Client: The target is a CopG family transcriptional regulator from Deinococcus.

Target sequence: MTQVKFGRHLHEKPPFEINDLTFSGLPLSLAEERRLATSGEGETEADLMNAVLDALAEVLNARAQGRHVDAGWLTENLAPADVEGILDYLRTGTAS

Starting nanobody: EVQLVESGGGLVQAGGSLRLSCVASGISLSKFLMAWYRQPPGNERDWVATINEFGTRYADSVKGRFTVSRDNAKNTLYLQMNSLEPEDTATYYCWDVLYDIWGQGTLVTVSS

Backbone model:
């Protein structure tokens, strides 16, 4: 009767907003986790934040239901706690 | 107030080991991105390692010798340094990248 199913779309959370932009709640893929894990490698302190915000922008833009964002927009529109909150929201199995 | 405090530095012979600690107070240790940098005497700060919730990365010069870990219950980031070389002599800093908070540094001196 009930089949066992896998796939990150089965764990999709409600869409969320950053200011006036809407993003789907699709959980991070393994590829996206790897992209985030390697961001900022070898960077000077001046470049490290931009490199990680570029990776975050890629993740957000894959979910964008409207226009895309970039590191500059994220810097102006997100507080530090918002970055952590968004990533917590998108992680599969973050409830623990 | 909000601060990071490094400790565990000191004088050690080449081939030796040290474990550095970085204790956060006033905030929880960031899940997003913490980093270790080092500043050799008379030089600029160099990247050593990063840790986020998805993994760790190391500079080529320390890969295989240094390990970053965290203990969230103690609000502490660690840097385990093994097989130390004189070239590892530096002041070591932890950095909360997202909140842009640096520690004051702890000096490591590796004698030959």
């Amino acid at each position: 009767m009930t089949q066992v199913k896998f796939g990150r779309h089965l764990h999709e959370k409600p869409p969320f907003e950053i200011n006036d932009l809407t993003f789907s709640g699709l959980p991070l893929s393994l590829a996206e986790e790897r992209r985030l894990a390697t961001s900022g490698e070898g960077e000077t302190e001046a470049d490290l934040m931009n490199a990680v915000l570029d990776a975050l922008a890629e993740v957000l833009n894959a979910r964008a239901q409207g226009r895309h964002v970039d590191a500059g927009w994220l810097t102006e529109n997100l507080a530090p706690a918002d970055v952590e909150g968004i990533l917590d929201y998108l992680r599969t199995g973050t409830a623990s | 107030e909000v601060q990071l405090v490094e400790s565990g530095g000191g004088l050690v012979q080449a081939g030796g080991s040290l474990r550095l600690s970085c204790v956060a107070s006033g905030i929880s240790l960031s899940k997003f991105l913490m980093a270790w940098y080092r500043q050799p005497p008379g030089n600029e700060r160099d990247w050593v390692a990063t840790i986020n919730e998805f993994g760790t990365r190391y500079a080529d010069s320390v890969k295989g010798r240094f390990t970053v870990s965290r203990d969230n219950a103690k609000n502490t980031l660690y840097l385990q340094m093994n097989s130390l070389e004189p070239e590892d002599t530096a002041t070591y800093y932890c950095w909360d990248v997202l909140y842009d908070i640096w520690g004051q540094g702890t000096l490591v001196t590796v004698s030959s």

Consultant: All structures and binding effects discussed here are predicted by computer, not measured at the bench.

Client: Numbering each chain sequentially, what does the swap L33P in the binder's CDR1 do?

Consultant: It is predicted to impair binding, so the starting nanobody stays the parent sequence. Binder L33 rests against target L48 and V52, whereas the mutant cannot be placed reliably. Proline probably offers less hydrophobic reach and may distort the backbone.

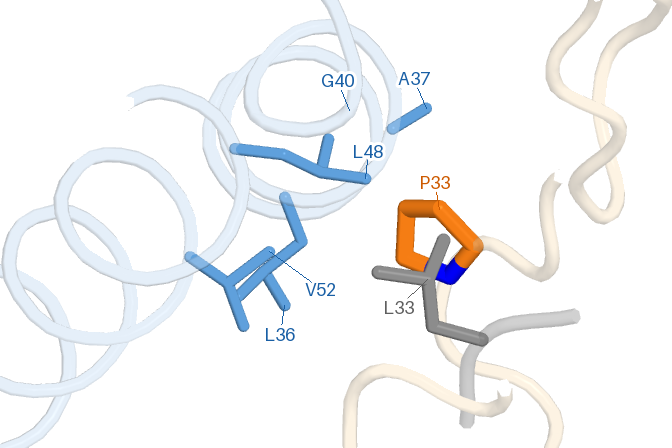
L33P with target L36, A37, G40, L48 and V52, showing the old side chain in gray, the new one in orange and the target's residues in blue. The close-ups each come from a single predicted structure, whose polar contacts are dashed; the discussion ignores those that don't recur across predictions.

Client: What about F54E/L98F, in CDR2 and CDR3?

Consultant: This mutant underperforms badly in silico. Binder F54 lies against target L28, E33, L36, A37 and R91, and binder L98 against target P80, V83 and E84. No dependable arrangement emerges for the mutant. A charge on a largely nonpolar patch could be costly, as could a bulkier ring, but neither swap is isolated.

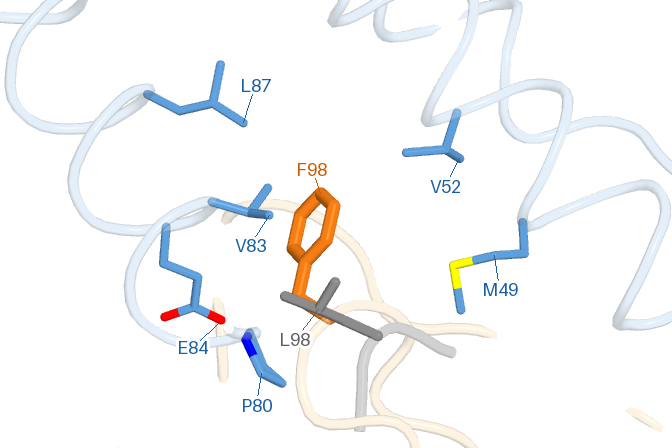
L98F among target M49, V52, P80, V83, E84 and L87.

Client: And F32H, in CDR1?

Consultant: It is predicted to stabilize the complex greatly and enters the parent sequence. Phenylalanine touches target V52, V83 and L87; histidine instead hydrogen-bonds to target E84, which loses its bond to binder S30. Binder Y37 gains bonds to the target backbone at G42 and T44, while binder W95 leaves target L48. A polar ring may suit this acidic neighbor and let the nanobody settle differently.

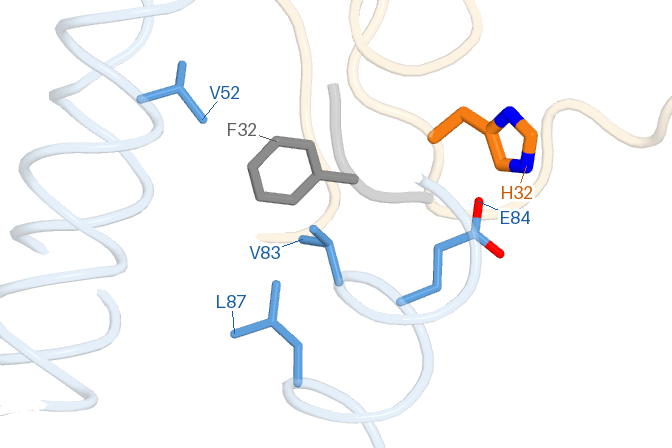
F32H beside target V52, V83, E84 and L87.

Client: What happens with the CDR2 charge reversal E53R?

Consultant: Predicted binding is essentially unchanged, and E53 stays. Glutamate forms a salt bridge with target R91 but sits near the like-charged D88. Arginine pairs with target E84 and D88 and touches L87. This mixed-charge surface seems to offer partners for either sign.

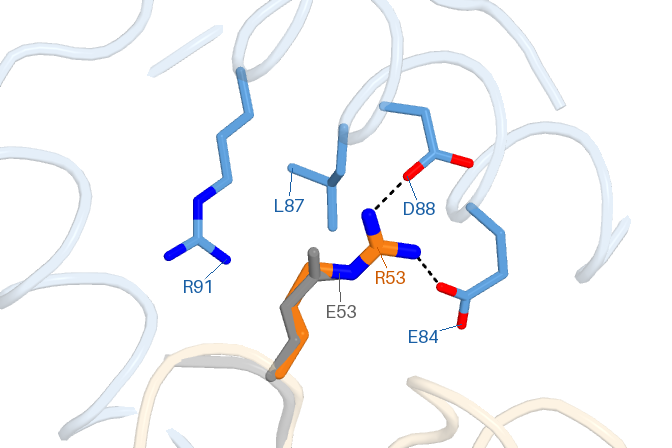
E53R with target E84, L87, D88 and R91.

Client: How does W95H in CDR3 fare?

Consultant: It is predicted to destabilize the complex severely. Either ring touches target E45, but binder Y37 loses its backbone bond to target G42 and its contact with target L48. The larger tryptophan may help hold that neighboring framework residue in position.

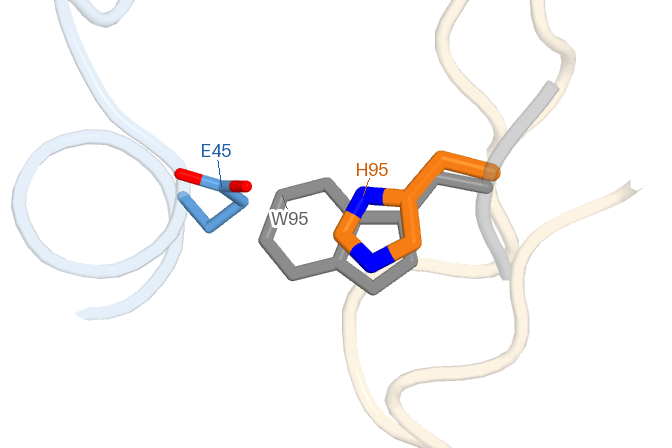
W95H next to target E45.

Client: Back in CDR1, what about L33F?

Consultant: This mutant outperforms the parent sequence in silico and replaces it. Leucine here touches only target V52, while phenylalanine also reaches L87. Binder W95 gains contact with target L48 and M49, and binder H32 settles against target E84. The larger hydrophobic side chain probably fills the space better.

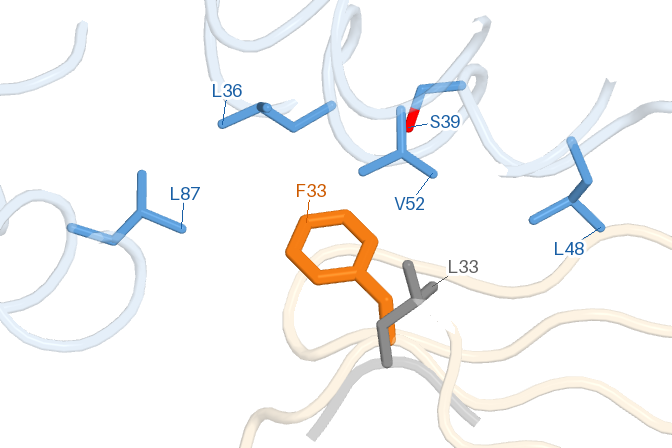
L33F amid target L36, S39, L48, V52 and L87.

Client: What does N52H do in CDR2?

Consultant: It is predicted to impair binding sharply. Histidine keeps asparagine's hydrogen bond to the backbone of target L36 and adds contact with L36 and A37, while binder D100 parts from target M49. These contacts do not readily explain so large a loss, though crowding is possible.

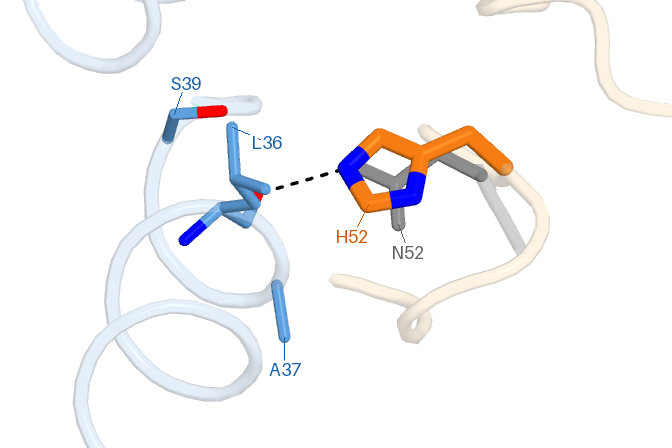
N52H near target L36, A37 and S39.

Client: And G55K/W95L, spanning CDR2 and CDR3?

Consultant: In silico, the pair underperforms by a wide margin. Binder position 55 only grazes target A37 either way. Leucine at 95 keeps none of tryptophan's hold on target E45, L48 and M49, and binder T50 loses target G40. Removing the big ring is the likelier cause, given W95H, but the lysine may contribute.

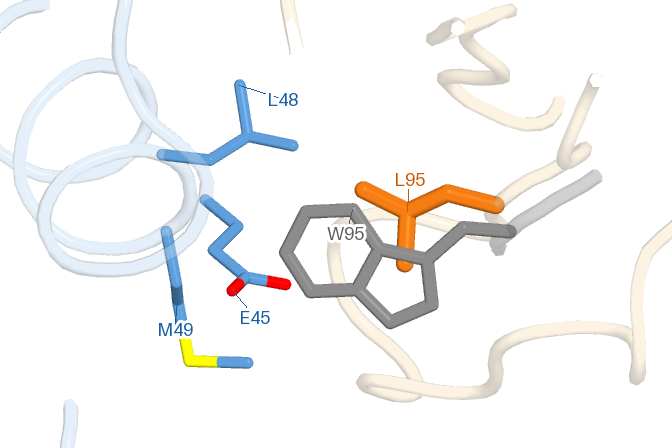
W95L with target E45, L48 and M49.

Client: What is the effect of L98N in CDR3?

Consultant: The swap is predicted to destabilize the complex. Leucine nestles against target V52 and V83, whereas asparagine merely skims P80, V83 and E84. A short polar amide is presumably a poor partner for those valines.

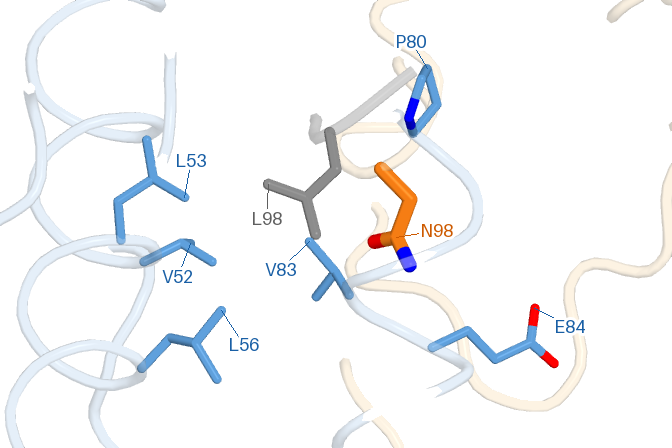
L98N among target V52, L53, L56, P80, V83 and E84.

Client: How about N52K?

Consultant: It underperforms heavily in silico. Lysine touches target A37 and bonds to the backbone of S39, giving up the bond to L36. Binder F33 also loses target L87. Together with N52H, this suggests that larger side chains fit poorly here, even when they find new contacts.

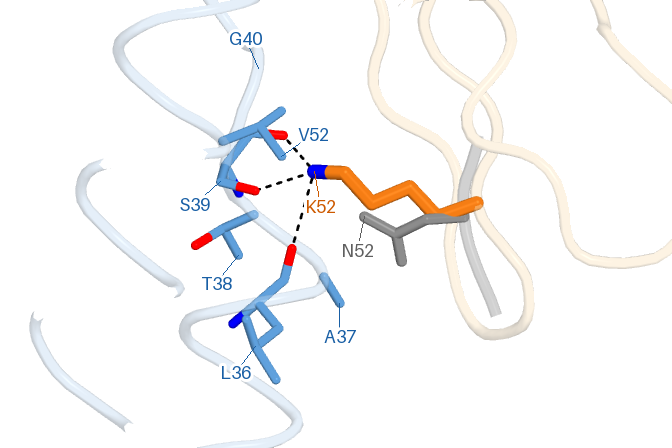
N52K beside target L36, A37, T38, S39, G40 and V52.

Client: What does T50A in CDR2 change?

Consultant: The mutant performs on a par with the parent sequence in silico and is not adopted. Alanine still touches target G40 but cannot make threonine's hydrogen bond to its backbone. That bond apparently adds little, perhaps because the hydroxyl must shed water to form it.

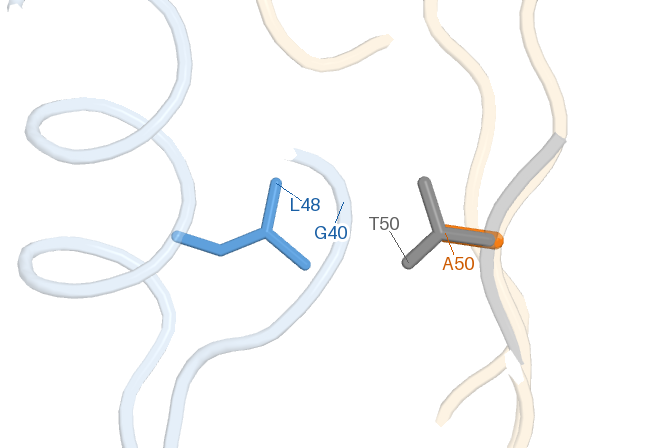
T50A with target G40 and L48.

Client: And F54Y/V97F, in CDR2 and CDR3?

Consultant: Together they are predicted to destabilize the complex greatly. In the parent sequence, binder F54 covers target L28, E33, L36 and A37, and binder V97 meets target L48 and M49. The mutant has no trustworthy modelled position. Both swaps add bulk, so either could overfill its site.

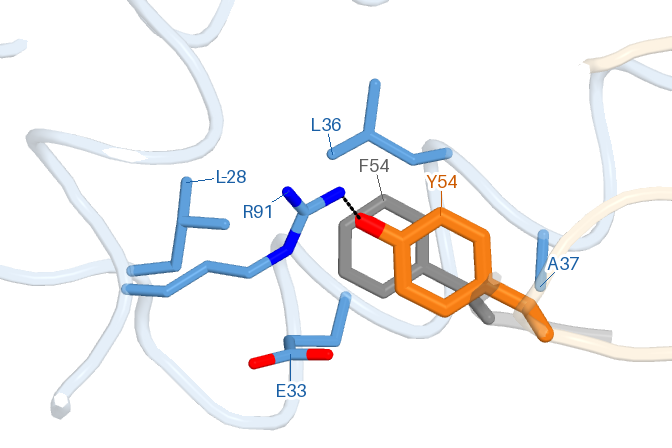
F54Y against target L28, E33, L36, A37 and R91.

Client: What about T50S/Y99N, in the same loops?

Consultant: This combination is predicted to impair binding. Serine preserves threonine's interactions with target G40. Asparagine at 99 still touches target P80 but lacks tyrosine's contact and hydrogen bond with E84, and binder H32 also stops leaning on that glutamate. Since T50A is tolerated, suspicion falls on Y99N, although no mutant tests it alone.

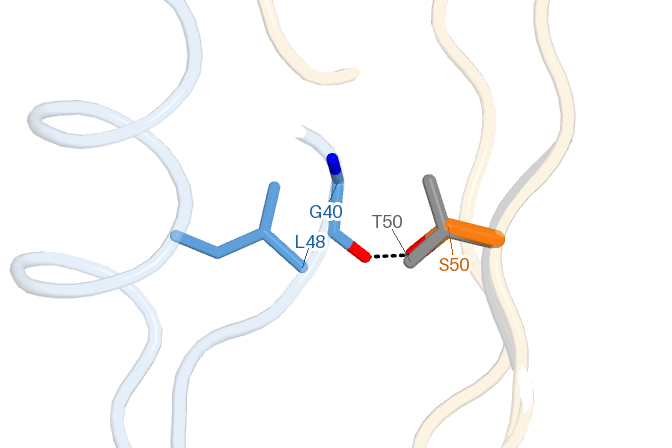
T50S near target G40 and L48.

Client: How does R57K in CDR2 compare?

Consultant: It leaves predicted binding about level, so the parent sequence stands. Both side chains touch target T38 and form a salt bridge with E41, against which lysine also rests. They appear interchangeable here.

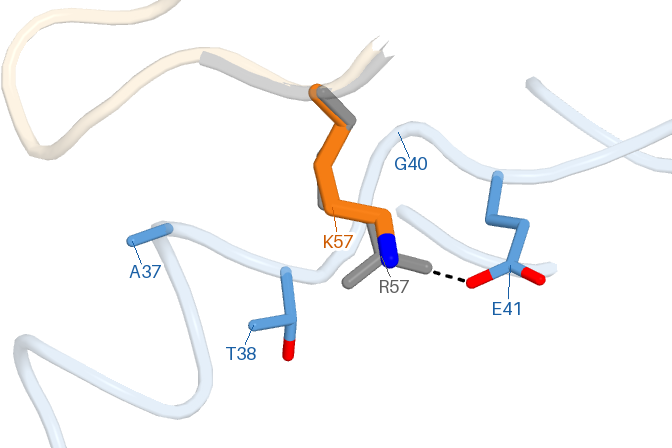
R57K with target A37, T38, G40 and E41.

Client: What happens with N52D?

Consultant: That mutant underperforms in silico. Aspartate is about the size of asparagine, but it loses the backbone hydrogen bond and only brushes target L36. Its side chain cannot donate to a backbone carbonyl, so the position probably needs the amide as well as a compact shape.

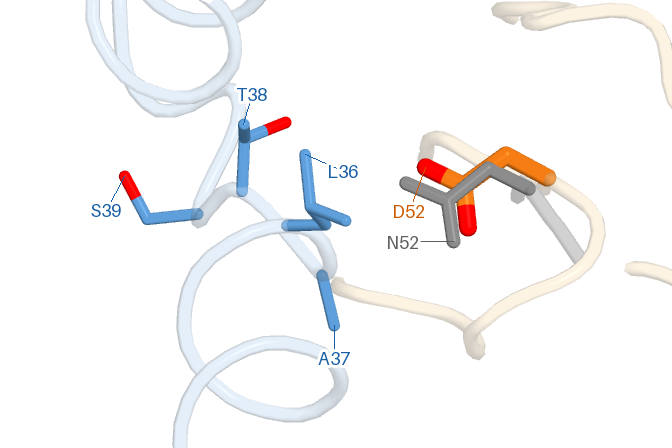
N52D alongside target L36, A37, T38 and S39.

Client: And L98Y?

Consultant: It is predicted to impair binding severely. Tyrosine retains leucine's contacts with target V52 and V83 and adds P80. However, binder F33 shifts from target L87 toward G40 and L48, and binder W95 loses target M49. The ring may be too large to fit without disturbing its neighbors.

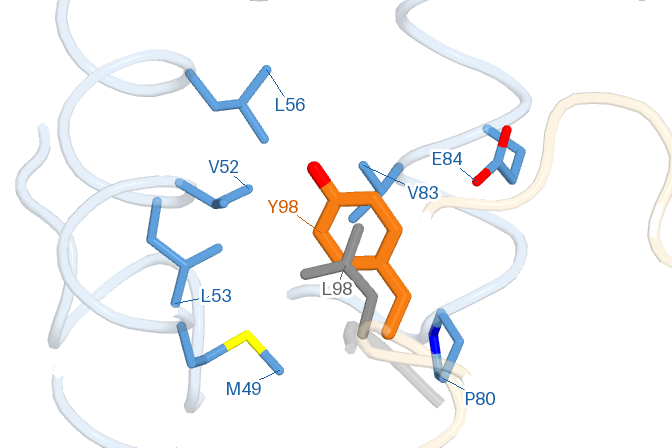
L98Y amid target M49, V52, L53, L56, P80, V83 and E84.

Client: What does the CDR2 pair T50Y/R57N do?

Consultant: It is predicted to improve binding, and both swaps are kept. Where threonine reaches only target G40, tyrosine hydrogen-bonds to S39 and lies across S39, G40, L48 and V52. Asparagine gives up arginine's salt bridge to target E41, stays against T38 and bonds to the backbone of T38 and G40. Binder H32 eases off target E84, and binder L98 off target V52. Broader coverage and backbone bonding plausibly outweigh the losses, but neither swap can be credited separately.

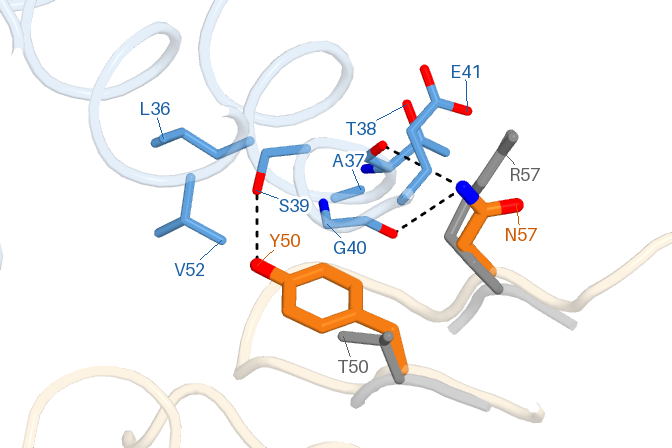
T50Y/R57N with target L36, A37, T38, S39, G40, E41 and V52.

Client: Which design comes out best overall?

Consultant: The one carrying F32H/L33F/T50Y/R57N, which far outperforms the starting nanobody in silico and has a confidently predicted interface.

Its sequence: EVQLVESGGGLVQAGGSLRLSCVASGISLSKHFMAWYRQPPGNERDWVAYINEFGTNYADSVKGRFTVSRDNAKNTLYLQMNSLEPEDTATYYCWDVLYDIWGQGTLVTVSS

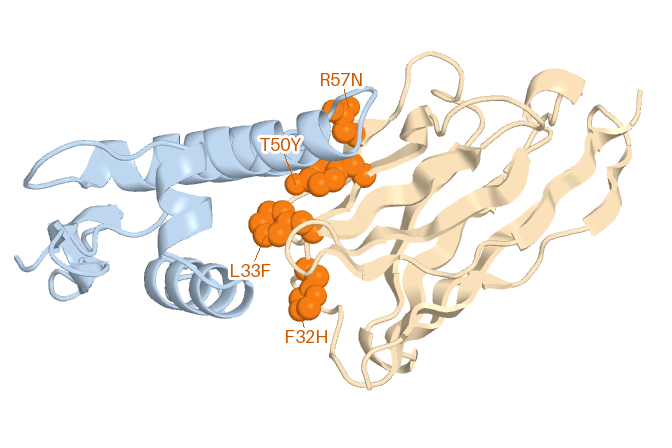
The whole final complex, with the target in pale blue, the binder in pale orange and the side chains that differ from the start as orange spheres.

Client: So what does this target want from a binder?

Consultant: The predictions favor closely fitted hydrophobic side chains over the target's helices. Binder F33 covers target V52 and L87, binder W95 and V97 cover target L48 and M49, and binder F54 lies on the patch around target L36. Size preferences are local: aromatic bulk suits binder positions 33 and 95, while leucine beats both a larger and a more polar residue at 98.

Around that core, they favor well-placed hydrogen bonds. Binder H32, probably helped by Y99, engages target E84, and the compact, neutral amide of binder N52 meets the backbone of target L36. Binder Y50 and N57, favored as a pair, join framework Y37 along the target stretch from T38 to T44. Charge looks more flexible at binder position 53, and arginine and lysine do equally well at 57.

In the binder, the predictions argue against proline at 33, a smaller residue at 95, bulk or charge at 52, and asparagine or tyrosine at 98. Altering F54 or enlarging V97 also looks risky, although that evidence comes only from paired swaps.